The target is a STAS domain-containing protein from Ruegeria. Its binding site spans a helix, the following loop and the N-terminal strand, and the binder is a nanobody.

Target sequence: MEINVIQHDGYAQLVVTGRIDSSTAPQFEGALIGQLDGATTSTLVDMTAVDFVSSAGLRVFLMGAKKVKGTAAQMILCAMNDNIRNVFKMSGFDRILSIADSLEDGVGQVSS

Starting nanobody: EVQLVESGGGQVETGGSLRLSCQASGSIFSIRYMAWFRQRPGKEREFVATITASGDGTTYGSSVKGRFTISRDNAKSTVYLQMNSLKPEDTAVYYCYAGKSDGSSWGQGTQVTVSS

Predicted complex (target, then binder):
């Protein structure tokens, strides 16, 4: 699993590559939750190159949602492939998390 | 509670190396992972590297991958950041971060200045 952080004007883009599973979820948590902790700007989680998310990975996204709740900052996930999209739908997480269909849609949401 | 103390910051020439240390104390067994973040002048805080409590898992930000190495010494409750091939863009305050089972802790930060 690799993480690339791109700082834009008004938001951070976290580009995640590979698998978010029980062996990589702690490192993913470190990057994501630390990025959100005390943030004044929104974070876009770019899932374009993510090919697997386990229950441990889903828990990290829930922790992120809790971290931004009640703040001006947002956490938005985007660009999931069909397999990942189905995992989020079957788990009911699509009702809890802010998800955009594409990178462009996600950028539009964090830039508003 | 967990306290984090960074050290090893300072001034170095471009191309040089520094090793940062972060010593954890207090309720250290609640720590699940440790990380380094940095804040460059006028920029938001950004991810640098993370390591699991066991030391088995590491991940790097793309801007530092291949140049920086995170490691740990469990006997000393210390995490290190070896920074090689330093560039002026690496000038920042470097923060130690600990993720715990019930929260998080930040260090006070240590300044790194890379002169051209």
């Amino acid at each position: 699993m690799e993480i690339n952080v791109i700082q834009h004007d008004g938001y951070a883009q976290l580009v995640v590559t590979g698998r978010i599973d029980s062996s990589t979820a702690p490192q993913f948590e470190g990057a994501l939750i630390g990025q959100l902790d005390g943030a004044t700007t929104s974070t876009l989680v770019d899932m374009t190159a993510v090919d697997f998310v386990s229950s441990a990975g889903l828990r990290v996204f829930l922790m992120g949602a809790k971290k931004v709740k009640g703040t001006a900052a947002q956490m938005i996930l985007c660009a999931m492939n069909d397999n990942i999209r189905n995992v989020f739908k079957m788990s009911g997480f699509d009702r809890i998390l802010s998800i955009a269909d594409s990178l462009e849609d996600g950028v539009g949401q964090v830039s508003s | 509670e967990v306290q984090l103390v960074e050290s090893g910051g300072g001034q170095v020439e471009t191309g040089g190396s520094l090793r940062l240390s972060c010593q954890a104390s207090g309720s250290i067994f609640s720590i699940r992972y440790m990380a380094w973040f940095r804040q460059r002048p006028g920029k938001e805080r950004e991810f640098v590297a993370t390591i699991t409590a066991s030391g088995d898992g590491t991940t790097y930000g793309s801007s530092v991958k291949g140049r920086f190495t995170i490691s740990r010494d469990n006997a000393k409750s210390t995490v290190y950041l070896q920074m090689n091939s330093l560039k002026p863009e690496d000038t920042a305050v470097y923060y130690c971060y600990a993720g715990k089972s019930d929260g998080s802790s930040w260090g006070q930060g240590t300044q790194v200045t890379v002169s051209s």

All structures and outcomes here are computed, and none has been confirmed by experiment. Numbering is sequential along each chain rather than by an antibody scheme. Residues belong to the nanobody unless marked as the target's. Each round modifies the baseline, the best design so far.

Problem: Assume serine in place of Tyr33, tyrosine in place of Gly57 and lysine in place of Ser104. Tyr33, in CDR1, hydrogen-bonds to target Glu29; Gly57, in CDR2, grazes target Gln27; Ser104, in CDR3, hydrogen-bonds to target Asp37. Is binding predicted to drop?

Solution: Yes, it is predicted to drop. No reliable pose emerges. Losing the ring or either hydrogen bond could matter, but the effects cannot be separated.

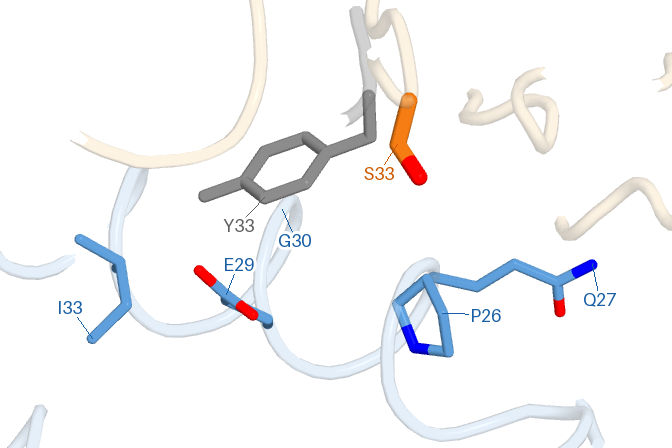
Serine in place of Tyr33 near target Glu29 and Gly30, with the old side chain gray, the new one orange and target residues blue. In every panel, a dashed line is a polar contact in that particular model; some don't hold up in repeat predictions, and the text doesn't count them.

Problem: Take phenylalanine in place of Tyr33, valine in place of Thr50 and glutamine in place of Gly57. Tyr33 rests on target Glu29 and Gly30, while both CDR2 residues meet target Gln27. Does this weaken or strengthen binding?

Solution: It strengthens predicted binding, and all three enter the baseline. Phe33 keeps the packing without the hydrogen bond, Val50 lies against target Gln27, and Gln57 hydrogen-bonds to that same residue. The CDR2 contacts may help, though no substitution is isolated here.

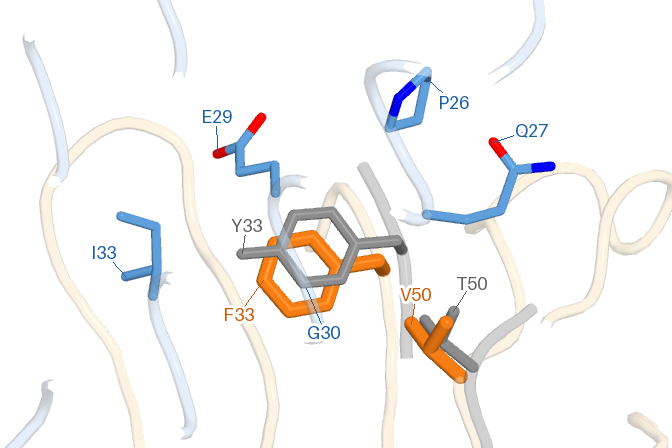
Phenylalanine in place of Tyr33 and valine in place of Thr50, near target Gln27, Glu29 and Gly30.

Problem: Phe33 covers target Glu29 and Gly30, and Thr58 in CDR2 brushes target Gln27. Is glycine in place of Phe33, with aspartate in place of Thr58, likely to strengthen binding?

Solution: No, predicted binding weakens greatly, and the pose is uncertain. Stripping the ring from the helix is a plausible cause, as is adding negative charge near an acidic site.

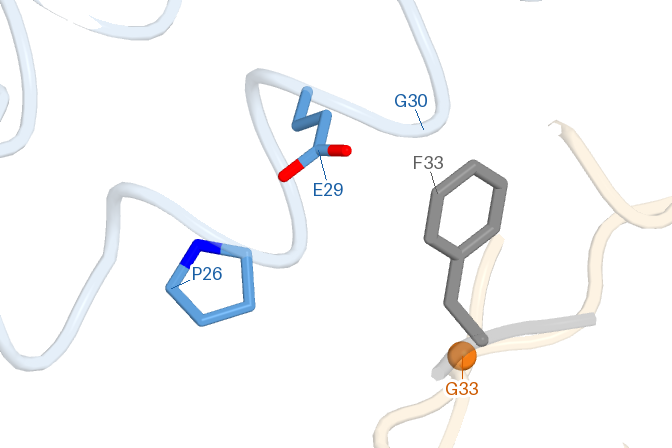
Glycine in place of Phe33, overlaid on the earlier pose beside target Pro26, Glu29 and Gly30.

Problem: Assume threonine in place of Val50 and serine in place of Gln57, two residues touching target Gln27. Is binding predicted to drop?

Solution: Yes, a steep drop is predicted. The nanobody shifts, Thr50 meets target Gly30, and Ser57 touches target Gln27 without a hydrogen bond. Framework Ser62 loses target Asn4, suggesting that the disturbance spreads.

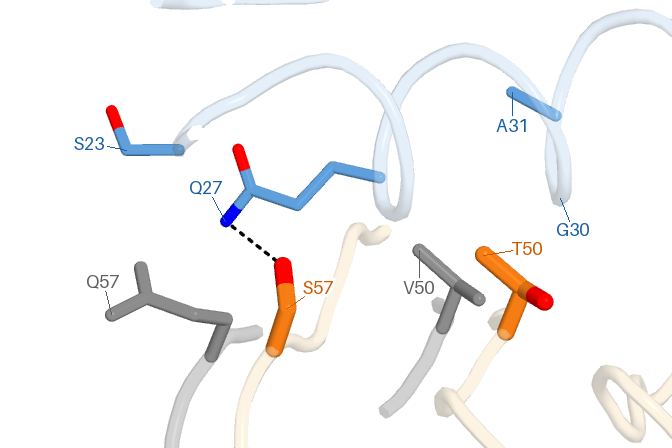
Threonine in place of Val50 and serine in place of Gln57, near target Gln27 and Gly30.

Problem: Phe33 lies on target Glu29 and Gly30. Does tyrosine in its place weaken or strengthen binding?

Solution: It strengthens modelled binding, so Tyr33 returns to the baseline. The ring keeps the same partners, and framework Glu44 gains contact with target Thr41. The added hydroxyl shows no hydrogen bond that would explain the gain.

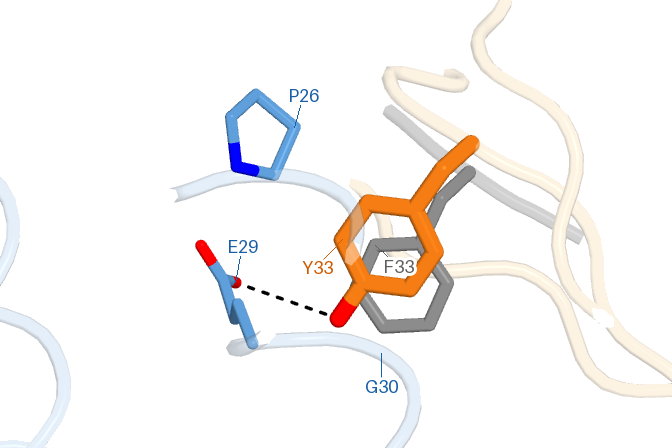
Tyrosine in place of Phe33, near target Pro26, Glu29 and Gly30.

Problem: Val50 has no persistent target contact in this baseline. Is threonine in its place likely to strengthen binding?

Solution: No, binding is predicted to weaken sharply. Thr50 only skims target Gly30 and Ala31. The two side chains are similar in shape, so exchanging a methyl for a polar hydroxyl is probably the cost.

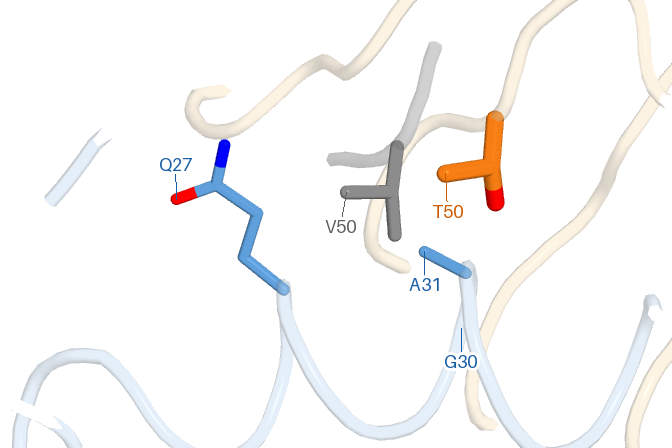
Threonine in place of Val50, near target Gln27, Gly30 and Ala31.

Problem: With Tyr33 now present, assume threonine in place of Val50 and serine in place of Gln57. Val50 lacks a steady partner, and Gln57 leans on target Gln27. Is binding predicted to drop?

Solution: Yes, the predicted drop is large, with no dependable pose. Thr50 alone is enough for such a loss, so serine's share is unknown.

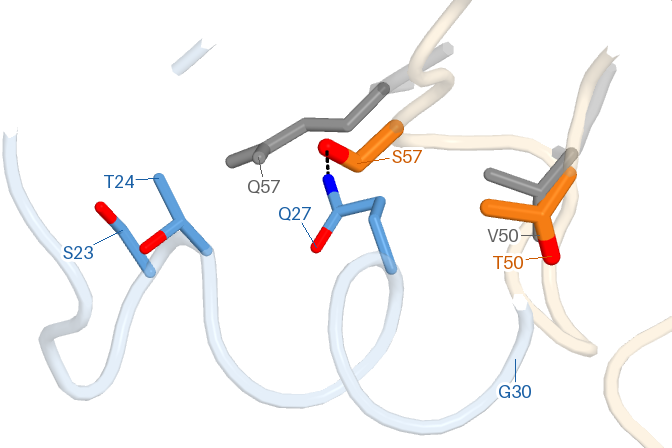
Serine in place of Gln57 and threonine in place of Val50, near target Ser23, Gln27 and Gly30.

Problem: Does proline in place of Val50, still without a lasting target contact, weaken or strengthen binding?

Solution: It greatly weakens predicted binding, and the nanobody cannot be placed with confidence. Proline lacks a backbone NH and may distort the strand leading into CDR2.

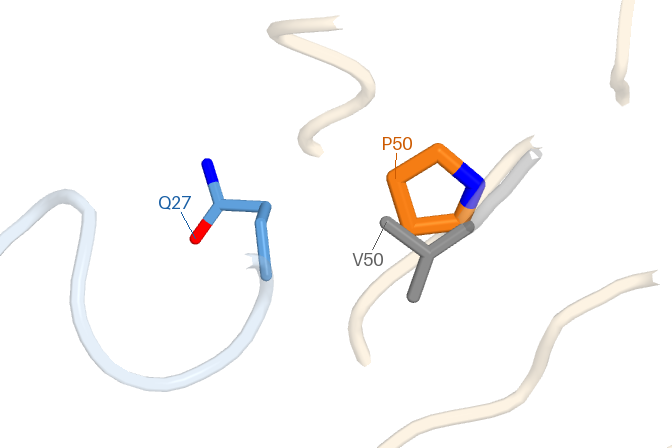
Proline in place of Val50, overlaid on the earlier pose beside target Gln27.

Problem: Arg32 in CDR1 forms a salt bridge with target Glu29, and Tyr97 in CDR3 covers target Gly34. Is tyrosine in place of Arg32, with valine in place of Tyr97, likely to strengthen binding?

Solution: No, much weaker binding is expected. Neither new residue holds a contact, and the pose shifts, moving Tyr33 from target Glu29 to target Gly34 and Asp37. The salt bridge, the ring or both probably fix the nanobody's position along the helix.

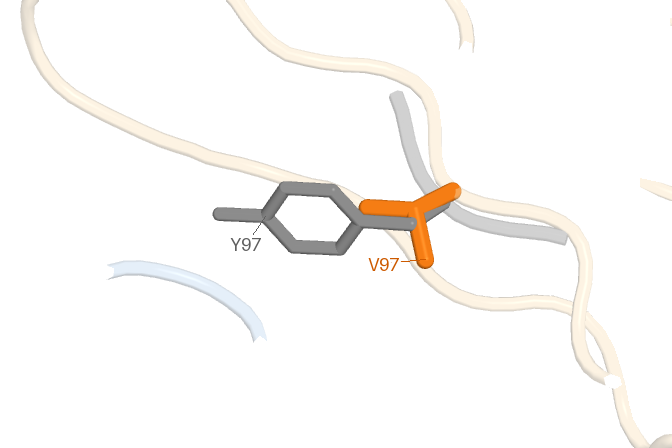
Valine in place of Tyr97, with the old binder overlaid on the new pose and no target residue close enough to draw.

Problem: Assume isoleucine in place of Thr58 and methionine in place of Thr59, both in CDR2. Thr58 has no steady partner, and Thr59 touches target Ile3. Is binding predicted to drop?

Solution: No, it is predicted to rise, and both join the baseline. Ile58 grazes target Gln27, while Met59 packs against target Met1, Ile3 and Gln27. Framework Glu44 and Arg45 gain backbone hydrogen bonds to target Gln7. Methionine's long nonpolar chain plausibly suits this hydrophobic patch, though Ile58 may contribute.

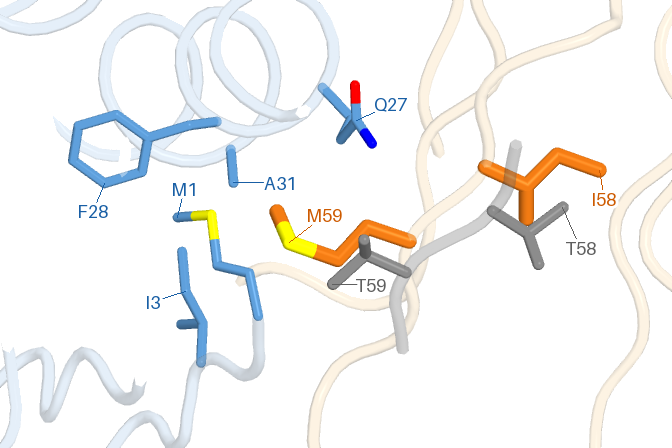
Methionine in place of Thr59 and isoleucine in place of Thr58, near target Met1, Ile3 and Gln27.

Problem: Consider glutamine in place of Tyr33, valine in place of Thr52 and glycine in place of Gln57. Tyr33 covers target Glu29 and Gly30, and both CDR2 residues touch target Pro26. Is stronger binding likely?

Solution: No, computed binding is far weaker. In a shifted pose, Gln33 scarcely reaches the helix, Val52 and Gly57 hold no contacts, and Arg32 loses its salt bridge. The missing ring is one possible cause.

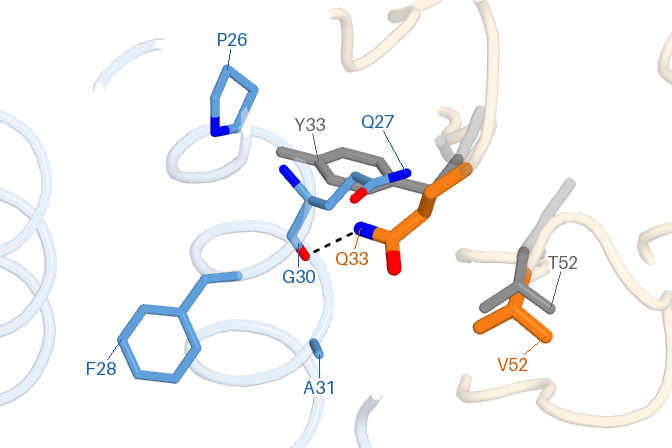
Glutamine in place of Tyr33 and valine in place of Thr52 near target Pro26, Gln27 and Gly30, with the old binder overlaid on the new pose.

Problem: Assume histidine in place of Arg32 and lysine in place of Tyr33. Arg32 pairs with target Glu29, against which Tyr33 also rests. Is binding predicted to drop?

Solution: Yes, it is predicted to fall sharply, leaving no trustworthy pose. Histidine is shorter than arginine and mostly neutral, and lysine offers no flat face, so both contacts may suffer.

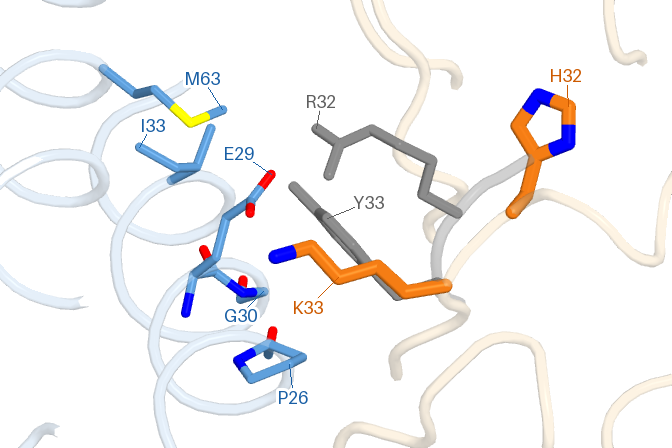
Lysine in place of Tyr33 and histidine in place of Arg32, overlaid on the earlier pose near target Glu29 and Gly30.

Problem: Tyr33 still sits on target Glu29 and Gly30. Does phenylalanine in its place weaken or strengthen binding?

Solution: Neither; predicted binding is about steady, and the baseline keeps tyrosine. Phe33 packs the same way, though framework Trp106 loses its packing on target Asp37. The ring seems to matter most, with the hydroxyl's earlier benefit depending on context.

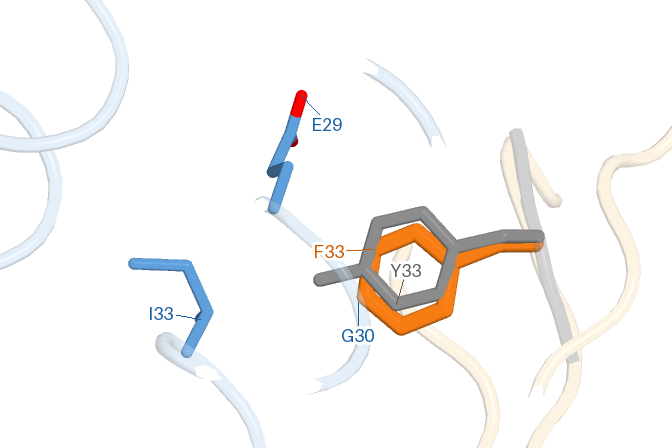
Phenylalanine in place of Tyr33, near target Glu29, Gly30 and Ile33.

Problem: In this baseline, Val50 rests against target Gln27. Is threonine in its place likely to strengthen binding?

Solution: No, predicted binding weakens. Thr50 touches both target Gln27 and Gly30, but the extra contact apparently cannot repay the cost of shielding a hydroxyl from water.

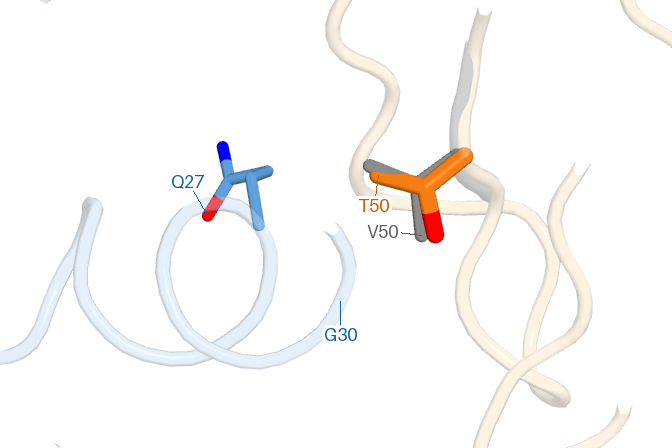
Threonine in place of Val50, near target Gln27 and Gly30.

Problem: Assume serine in place of both Thr52 and Gln57, which lie against target Pro26. Is binding predicted to drop?

Solution: Yes, a large drop is predicted. Ser52 holds no contact, and Ser57 meets target Gln27 instead. Trp106 replaces Tyr97 as a hydrogen-bond partner of target Asp37. Uncovering the target proline's nonpolar ring may explain the loss.

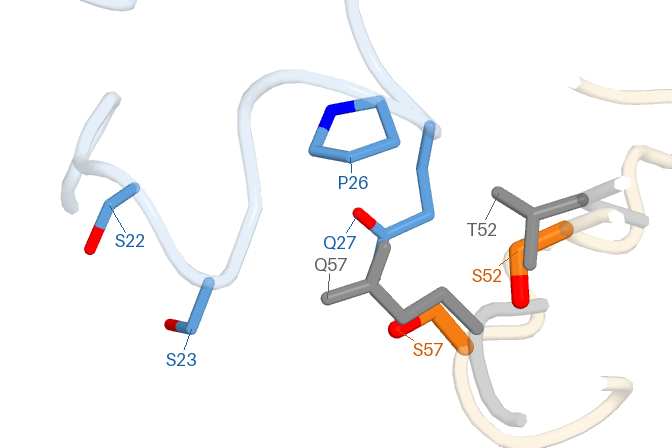
Serine in place of both Gln57 and Thr52, near target Pro26 and Gln27.

Problem: Gln57 touches target Pro26, while Ser101 in CDR3 has no steady partner. Does glycine in place of Gln57, with asparagine in place of Ser101, weaken or strengthen binding?

Solution: It strengthens predicted binding, and both are kept. Gly57 brushes target Gln27, and Asn101 makes no lasting contact. Trp106 gains packing on target Gly34 and a hydrogen bond to target Asp37, while the bonds to target Gln7 disappear. These contacts do not clearly explain the gain.

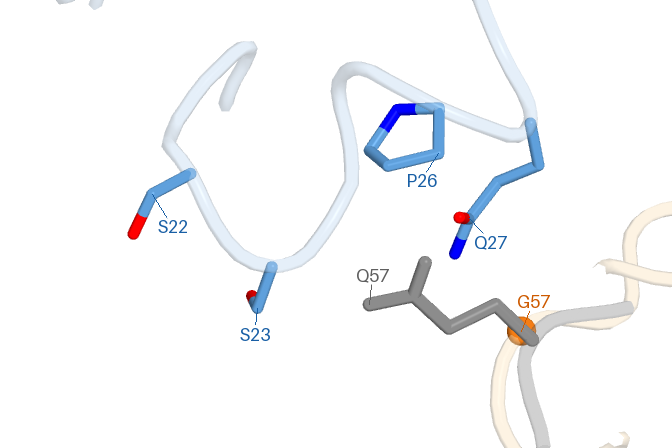
Glycine in place of Gln57, near target Ser23, Pro26 and Gln27.

Problem: Gly57 only grazes target Gln27. Is proline in its place likely to strengthen binding?

Solution: No, far weaker binding is predicted, so glycine stays. Pro57 does pack against target Gln27, but its rigid backbone probably suits this loop poorly.

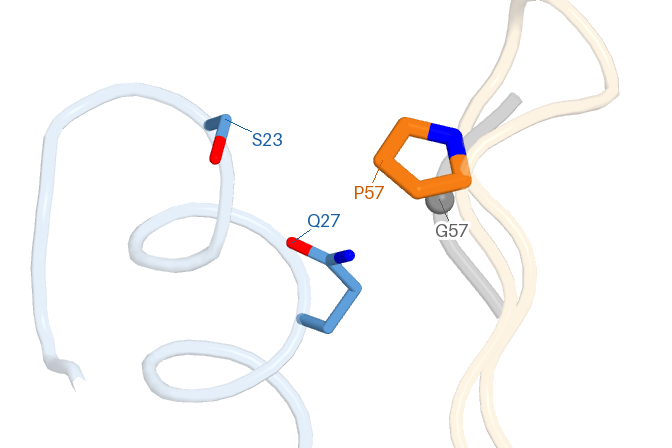
Proline in place of Gly57, near target Ser23 and Gln27.

The best design comes from round 16 and differs from the start by Val50, Ile58, Met59 and Asn101. It is predicted to bind far better than the starting nanobody, with a confidently modelled interface.

Final nanobody: EVQLVESGGGQVETGGSLRLSCQASGSIFSIRYMAWFRQRPGKEREFVAVITASGDGIMYGSSVKGRFTISRDNAKSTVYLQMNSLKPEDTAVYYCYAGKNDGSSWGQGTQVTVSS

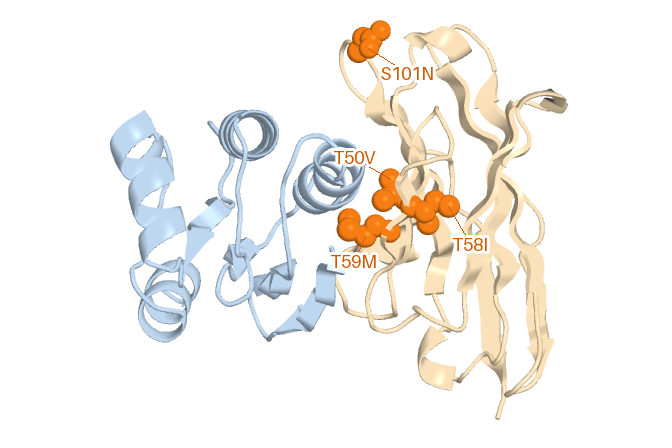
The final complex, with the target pale blue, the binder pale orange and the side chains that differ from the start as orange spheres.

Against this target, the predictions favor arginine at 32 to pair with target Glu29, and an aromatic ring at 33 over target Glu29 and Gly30. In CDR2 they favor nonpolar valine at 50 beside target Gln27. Judging from combined substitutions only, they also favor threonine at 52 against target Pro26, and Ile58 together with a long hydrophobic Met59 that reaches target Met1 and Ile3.

The rest of the modelled interface rests on retained residues. The rings of Phe37, Phe47, Tyr97 and Trp106 cover the helix around the small target residues Ala31 and Gly34. Ser62 hydrogen-bonds to target Ile3 and Asn4, Lys65 pairs with target Glu2, and Arg45, Ser104 and Trp106 hydrogen-bond to target Asp37.

The predictions disfavor threonine at 50, proline at 50 or 57, and combinations that remove the ring at 33, the charge at 32 or the packing at 52.